Antibody side chains at the surface of a Nitrospinota tRNA methyltransferase

An arginine stood out at this site, projecting from a helix among methionine, valine and leucine side chains, with acidic loops and strands nearby. It belonged to the target, a tRNA methyltransferase from a Nitrospinota bacterium, possibly just one domain of that protein. The binder was an antibody Fv.

Target sequence: MEPDKTLDLLGEICPMTWVRTKLALEEMKPGEVLEVWLDEGEPSESVPISAQAERIQHVSSRPGEKGGVAVLLQKPKSDLP

Starting design: VH: EVQLVQSGAEVKKPGESLKISCKGSGYDFRHSMDGWVRQMPGEGLEWLGIIDLYVSFTKYSPSFQGQVTISVDKSINTAYLHWSSLKASDTAMYFCARHNNLIITKRKKPNLVDPWGQGTLVTVSS VL: EIQMTQSPSTLSASVGDRVTITCRASQSIGYRTAWYQQKPGKAPKLLIYKGSNLASGVPSRFSASGSGTEFTLTISGLQPDDFATYYCQQNYYGVWAFGQGTKVEIK

Backbone model:
């Protein structure tokens, strides 16, 4: 799946990892995909959890080409309850 | 055009407070951070800390933690470096620089530290 | 915290020379490096970002390479305007560190 935008958060720590991810998602259109680069461990584990709690789909996590973990998140295609 | 304009040179005595400023224009601050760098006379560049201009979160170099405060006034796109009590060893040139807190796409600017302010000379002497 | 070690501290060269400046990171930073030129009394000027990308308006005689822990800046065909101090920087998200600087002087 090709991301619409990529956010580089390697080296960032929680809770700023989620704060910056959420800011990026708020600027994106429904159904768009954000790729987030995160350090292994707590950042790459907690951001998908936080995203899903806010109805953002965790599409995948895989080893990052530049280190860490590449996390793919998809914004809901509509704002239905 | 993106520009950073710093406040003017300061001459102070030990124990006095000081707040210097870095005002930006011509860019989107939602994904920008303001970093501060010290250069003592005849010496290299030392990072002091950085603040996210939108959410106002700060990080400090361990060497400077507790010695300075970095803040932002979002309404006028201005970041500040503040000493509550200056020391003679604070005598230096101080630069601000902006760091794009990057959304990377094929068409977006890369993650980089640009531009820089012109510098503020701070002199602290008895 | 990541430390950047830059060498040499001072380099004497002539116009037309090829000069190389080396920077080493205390741990792998991929290619999260930048290079700056600074002249006395001026702010640093960005030359190279993200390891090897030339900043806008920077002459092509400047180049950079490296990955992981070792990085180089090369000036091919040194010009009079190039006599300055050069700094490497890592800018791993939200944390900066600078090398000690390399002064390039006329021979």

All structures and outcomes here were computed predictions, judged at the interface, and none was measured. Numbering runs sequentially along each chain, without an antibody scheme. Each round began from the incumbent, the best design so far. At first that was the starting design, which could not be placed reliably on the target.

1. The first round combined heavy-chain V55→A + N111→Q with light-chain R32→N + Y92→E, in CDR-H2, H3, L1 and L3 respectively. None of the old residues had dependable contacts. The variant was predicted to bind more weakly and was dropped. Its placement was also uncertain, so the contacts offered no explanation.

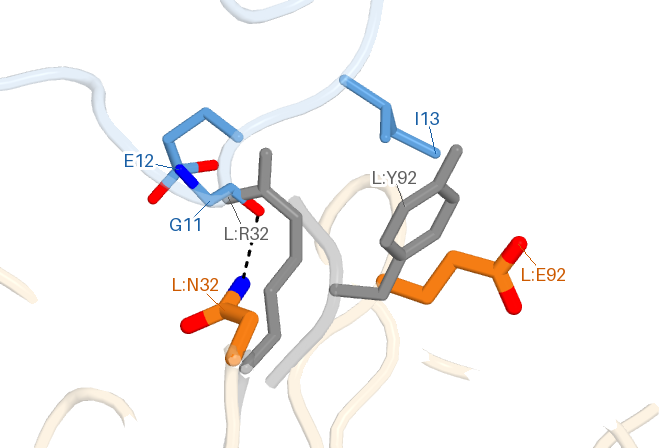
Light-chain R32→N + Y92→E near target G11, E12 and I13, with the old binder overlaid on the new pose, old side chains in gray, new ones in orange and target residues in blue. Each close-up shows one of several predicted models, with close polar atoms joined by dashes; the text follows the consensus of the predictions, so the two can differ.

2. Heavy-chain F57→W + T105→A came with light-chain R32→Y, enlarging a CDR-H2 ring, trimming CDR-H3 and trading a CDR-L1 charge for an aromatic. The old residues had no known partners. The result was a predicted loss, again without a trustworthy arrangement to interpret.

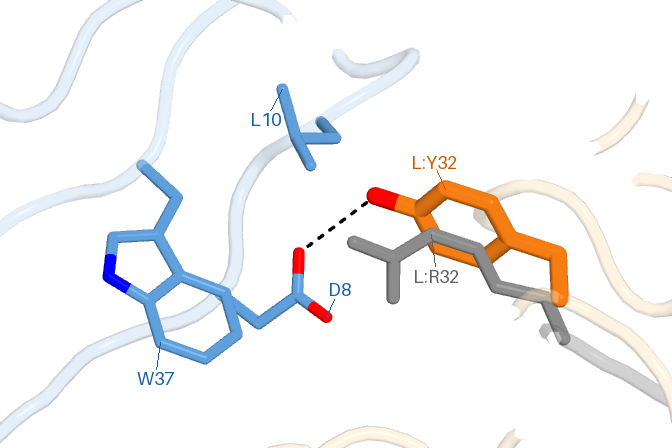
Light-chain R32→Y beside target D8, L10 and W37.

3. Heavy-chain F57→W returned alongside light-chain Y92→D + Y93→D, which turned neighbouring CDR-L3 tyrosines with no established contacts into acids. This was expected to hurt. Extra negative charge might suit an acidic target poorly, but no settled pose supported that guess.

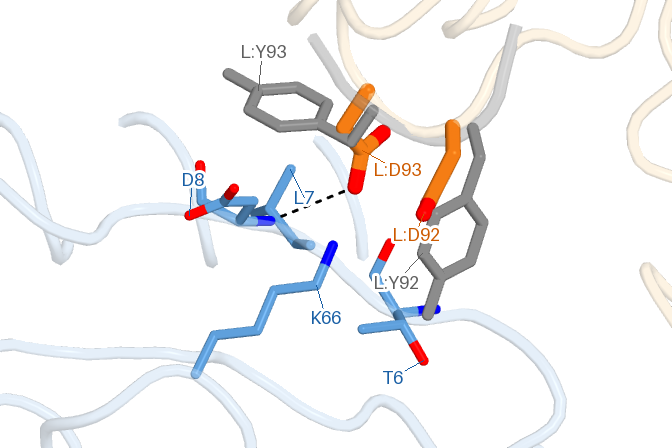
Light-chain Y92→D + Y93→D near target T6, L7, D8 and K66, with the old binder overlaid on the new pose.

4. Heavy-chain D52→W + Y54→F and light-chain Y93→W made CDR-H2 and CDR-L3 more hydrophobic, at positions whose partners were still unknown. Binding was predicted to weaken, and the starting design stayed. The added aromatic bulk produced no clear binding mode.

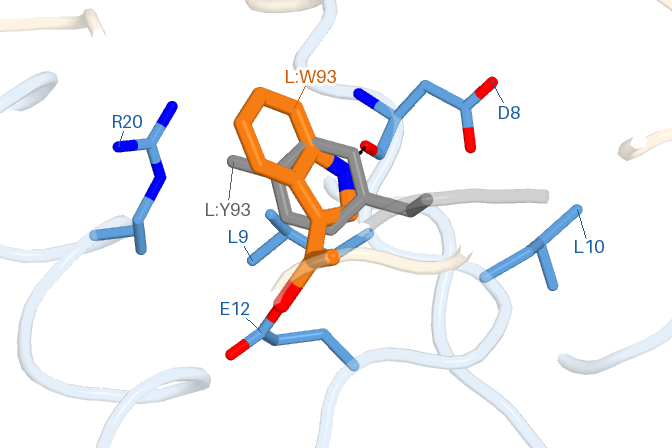
Light-chain Y93→W with target D8, L9, L10, E12 and R20.

5. Next came heavy-chain H31→Y + I104→F, in CDR-H1 and CDR-H3, with light-chain R32→V. No contacts could be assigned to the old residues. This design was predicted to bind far more tightly and became the incumbent, carrying all three swaps forward. Heavy-chain Y31 lay against target L7, R20 and L23 and hydrogen-bonded to the backbone of target A24. Heavy-chain F104 paired its backbone with that of target T6 and rested against target T6 and W37. Light-chain V32 had no consistent partner. The new rings plausibly anchored the Fv on both helix and strands, although no swap was tested alone.

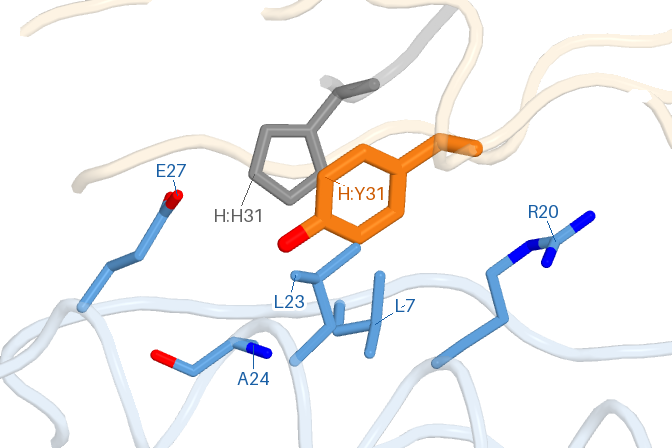
Heavy-chain H31→Y among target L7, R20, L23, A24 and E27.

6. This round tried heavy-chain Y31→F + D52→N + K59→R with light-chain Y93→W. Heavy-chain Y31 had bonded to target A24, while heavy-chain D52 had touched target M16 and formed a salt bridge with target R20, the helix arginine. Heavy-chain K59 had grazed target I13, and light-chain Y93 had leaned on it. A large predicted loss followed, and the pose became unreliable. Removing a hydroxyl and a charge may have released the helix, though the other swaps could have contributed.

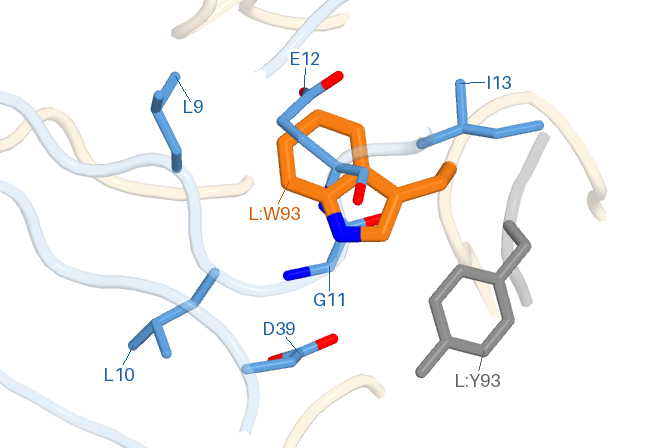
Light-chain Y93→W near target G11, E12, I13 and D39, with the variant overlaid on the earlier pose.

7. Heavy-chain R30→K was tested alone. This CDR-H1 arginine had lain against target L23, formed a salt bridge with target E27 and bonded through its backbone to target R20. The variant was predicted to bind far more weakly. Lysine kept both polar interactions but lost the packing. Heavy-chain Y31 also lost its hold on target L23 and A24, and heavy-chain Y54 left target V19. Charge alone apparently was not enough: arginine's broad, flat end probably helped seat the neighbouring residues on the helix.

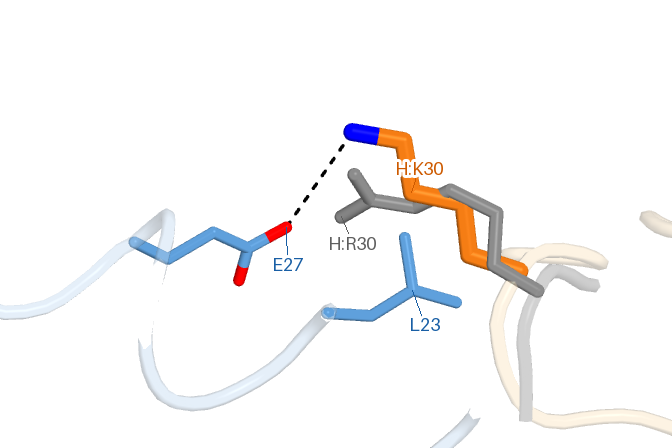
Heavy-chain R30→K beside target L23 and E27.

8. Heavy-chain Y31→L + D52→Q, both at positions contacting target R20, were joined by light-chain N91→D, where the asparagine had only brushed target G11. The set was expected to hurt badly, and no dependable pose remained. Leucine cannot supply tyrosine's side-chain hydrogen bond, and glutamine cannot form a salt bridge, so a weaker grip on the helix was a reasonable inference.

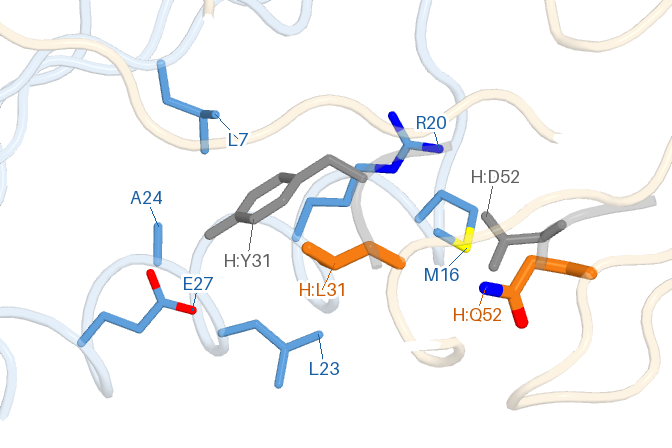
Heavy-chain Y31→L + D52→Q with target L7, M16, R20, L23 and A24.

9. Heavy-chain R30→K was combined with heavy-chain L102→G + F104→Q. The arginine had contacted target R20, L23 and E27, and the two CDR-H3 residues had paired backbone to backbone with target D8 and T6, respectively. The predicted loss was large, leaving the placement uncertain. Glycine may have loosened the loop, and glutamine removed the ring beside target W37, but the lysine swap had already been costly by itself.

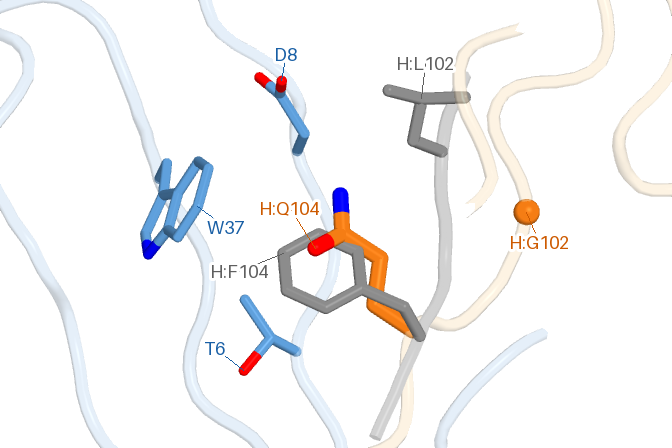
Heavy-chain L102→G + F104→Q next to target T6, D8 and W37.

10. The swaps were heavy-chain Y31→W + D52→E + Y54→F + F57→A. The first two positions had contacted target R20, heavy-chain Y54 had covered target V19 and L23, and heavy-chain F57 had covered target I13 and M16. Predicted binding was much weaker, with no reliable pose. Crowding by tryptophan or surface lost with alanine could have been responsible, but the four effects could not be separated.

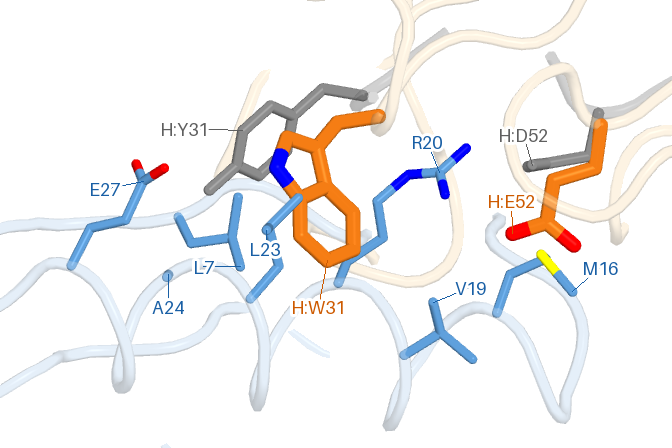
Heavy-chain Y31→W + D52→E near target M16, V19, R20 and L23, with the variant overlaid on the earlier pose.

11. Heavy-chain Y31→M + D52→G + V55→N + N101→F again changed the tyrosine and aspartate beside target R20. Heavy-chain V55 had touched target M16, while heavy-chain N101, in CDR-H3, had rested on target L9 and E12 and hydrogen-bonded to target E12 and R20. This brought a large predicted loss. Methionine still reached target R20 and L23, but the glycine and new asparagine only skimmed the surface, and phenylalanine met target R20 without hydrogen bonds. Heavy-chain R30 lost its polar contacts too. New light-chain packing on target D8 and L10 apparently could not make up for the dismantled polar network.

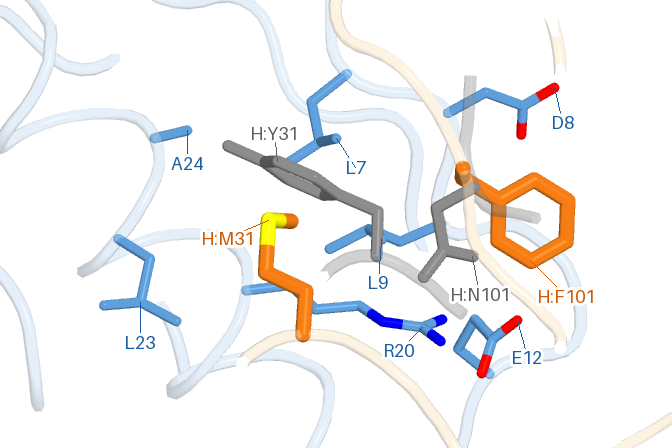
Heavy-chain Y31→M + N101→F among target L9, E12, R20 and L23.

12. Heavy-chain S32→T + D52→Q + N101→H came with light-chain Y93→F. The old heavy-chain residues had all met target R20, by a glancing touch, a salt bridge and a hydrogen bond respectively, and the tyrosine had rested on target I13. The combination was expected to hurt greatly, and the Fv no longer had a settled position. Disturbing the partners of target R20 was again a plausible cause.

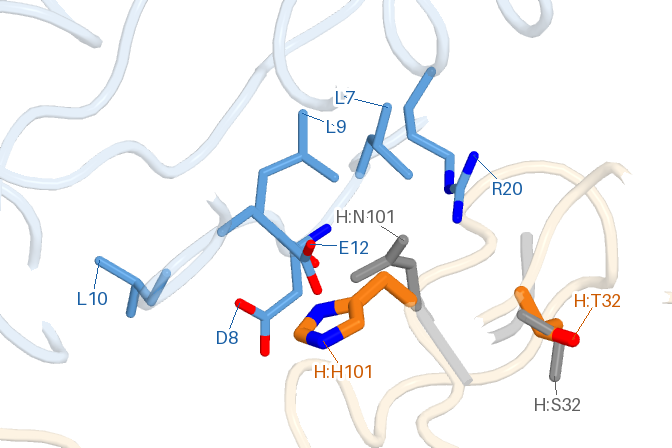
Heavy-chain S32→T + N101→H near target L7, L9, E12 and R20, with the variant overlaid on the earlier pose.

13. Heavy-chain M33→Y changed a single CDR-H1 residue that had lain against target M16. It was predicted to bind more tightly and became the incumbent. Tyrosine kept that contact, and also packed against and hydrogen-bonded to target E12. Heavy-chain H99 gave up its own bond to that glutamate, while light-chain Y93 gained contact with target G11. A ring tipped with a hydroxyl probably suited this border between helix and acidic loop.

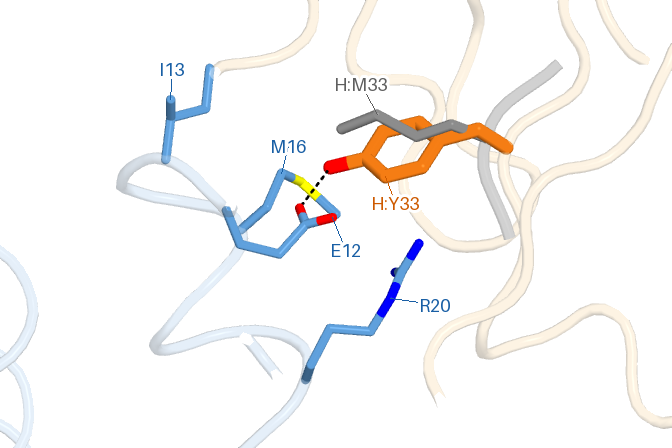
Heavy-chain M33→Y with target E12, I13, M16 and R20.

14. Heavy-chain D52→E + H99→E were combined with light-chain V32→R + Y93→G. Heavy-chain D52 had held target M16 and R20, heavy-chain H99 had scarcely reached target E12, and light-chain V32 had lacked a steady partner. Light-chain Y93 had contacted target G11, I13 and D39. The result was a predicted gain, and all four swaps were kept. Heavy-chain E52 preserved the salt bridge and added packing on target R20, while heavy-chain E99 made no lasting contact. Light-chain G93 retained only the backbone bond to target G11, and the restored light-chain R32 lay against that glycine and formed a salt bridge with target D39. Heavy-chain N101 gained packing on target E12, although heavy-chain Y33 and V55 left target M16. Removing the tyrosine may have made room for arginine, but no single swap could be credited.

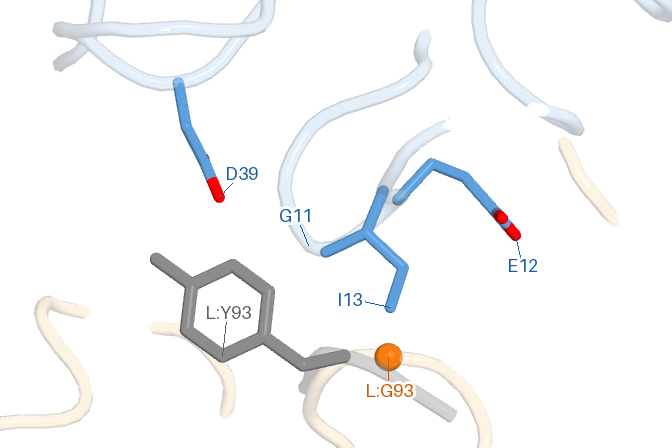
Light-chain Y93→G beside target G11, E12, I13 and D39.

15. Heavy-chain R30→K + Y31→F + F57→I were paired with light-chain K50→I. The CDR-H1 pair had gripped the helix around target L23, heavy-chain F57 had touched target M16, and light-chain K50, in CDR-L2, had formed a salt bridge with target D8. The variant was predicted to bind far more weakly. Heavy-chain K30 kept only the bridge to target E27, and heavy-chain F31 shifted to target L23, A24 and E27 without a hydrogen bond. Heavy-chain I57 still met target M16. Light-chain I50 touched target K66, leaving light-chain R32 to pair with target D8. Poorer seating of CDR-H1, as in round 7, likely contributed.

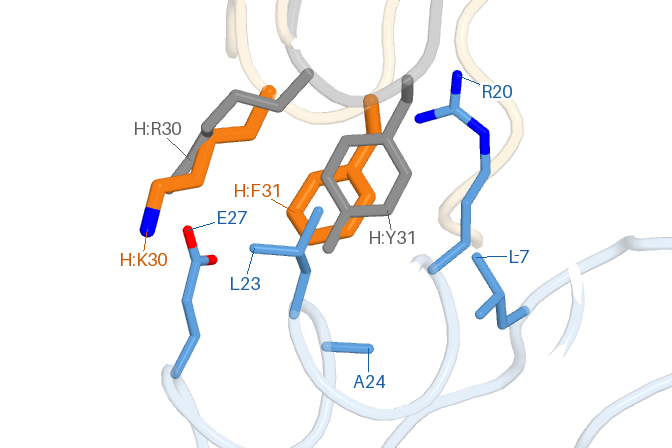
Heavy-chain R30→K + Y31→F among target L7, R20, L23, A24 and E27.

16. This round tried heavy-chain Y33→D + Y54→F + I103→R + F104→L. In that order, the old residues had contacted target E12, target V19, target K5 and A24, and target T6 and W37. The predicted loss was large, and no credible pose emerged. Aspartate near target E12 and arginine near target K5 could each have brought like charges together, though neither was isolated.

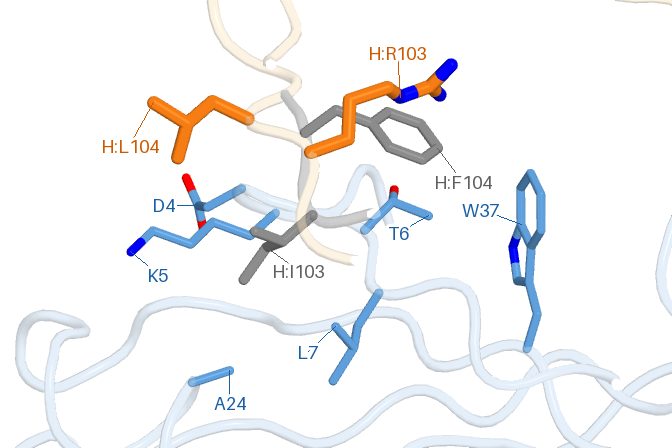
Heavy-chain I103→R + F104→L near target K5, T6, A24 and W37.

The best design overall came from round 14. Relative to the start, it carried heavy-chain H31→Y + M33→Y + D52→E + H99→E + I104→F and light-chain Y93→G, with light-chain R32 back in place. It was predicted to bind far more tightly than the starting design, with moderate confidence in the modelled interface.

Final design: VH: EVQLVQSGAEVKKPGESLKISCKGSGYDFRYSYDGWVRQMPGEGLEWLGIIELYVSFTKYSPSFQGQVTISVDKSINTAYLHWSSLKASDTAMYFCARENNLIFTKRKKPNLVDPWGQGTLVTVSS VL: EIQMTQSPSTLSASVGDRVTITCRASQSIGYRTAWYQQKPGKAPKLLIYKGSNLASGVPSRFSASGSGTEFTLTISGLQPDDFATYYCQQNYGGVWAFGQGTKVEIK

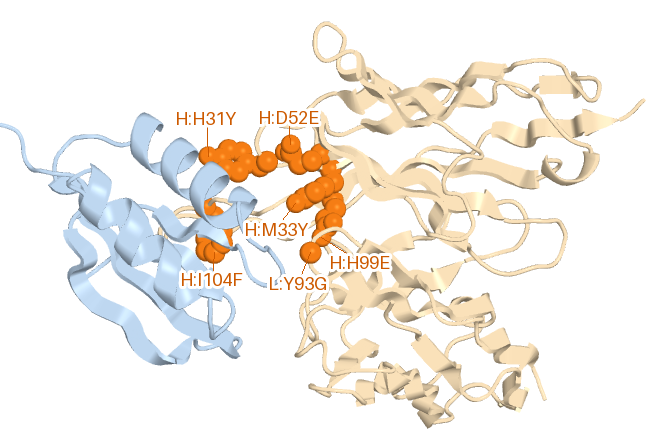
The whole final complex, with the target in pale blue, the binder in pale orange and side chains that differ from the start as orange spheres.

The predictions favored surrounding target R20 with complementary heavy-chain groups: tyrosine at 31, an acid at 52 and a hydrogen-bonding asparagine at 101. The clearest evidence from single swaps supported arginine at heavy-chain 30, against target L23 and E27, and tyrosine at heavy-chain 33, facing target E12. The rings of heavy-chain Y54 and F57 covered target V19 and M16.

Along the strands, the favored design paired the backbones of heavy-chain L102 and F104 with target D8 and T6, with hydrophobic heavy-chain I103 between them and the phenylalanine against target W37. Positive side chains met the outlying acids: heavy-chain K106 at target E2, light-chain K50 at target D8 and light-chain R32 at target D39. Glycine sufficed at light-chain 93 for the backbone bond to target G11.

The predictions argued against lysine at heavy-chain 30, despite its matching charge. With less certainty, because those swaps came in groups, they also disfavored neutralizing heavy-chain 52, replacing heavy-chain Y31, N101 or F104, and placing like charges opposite target E12 or K5.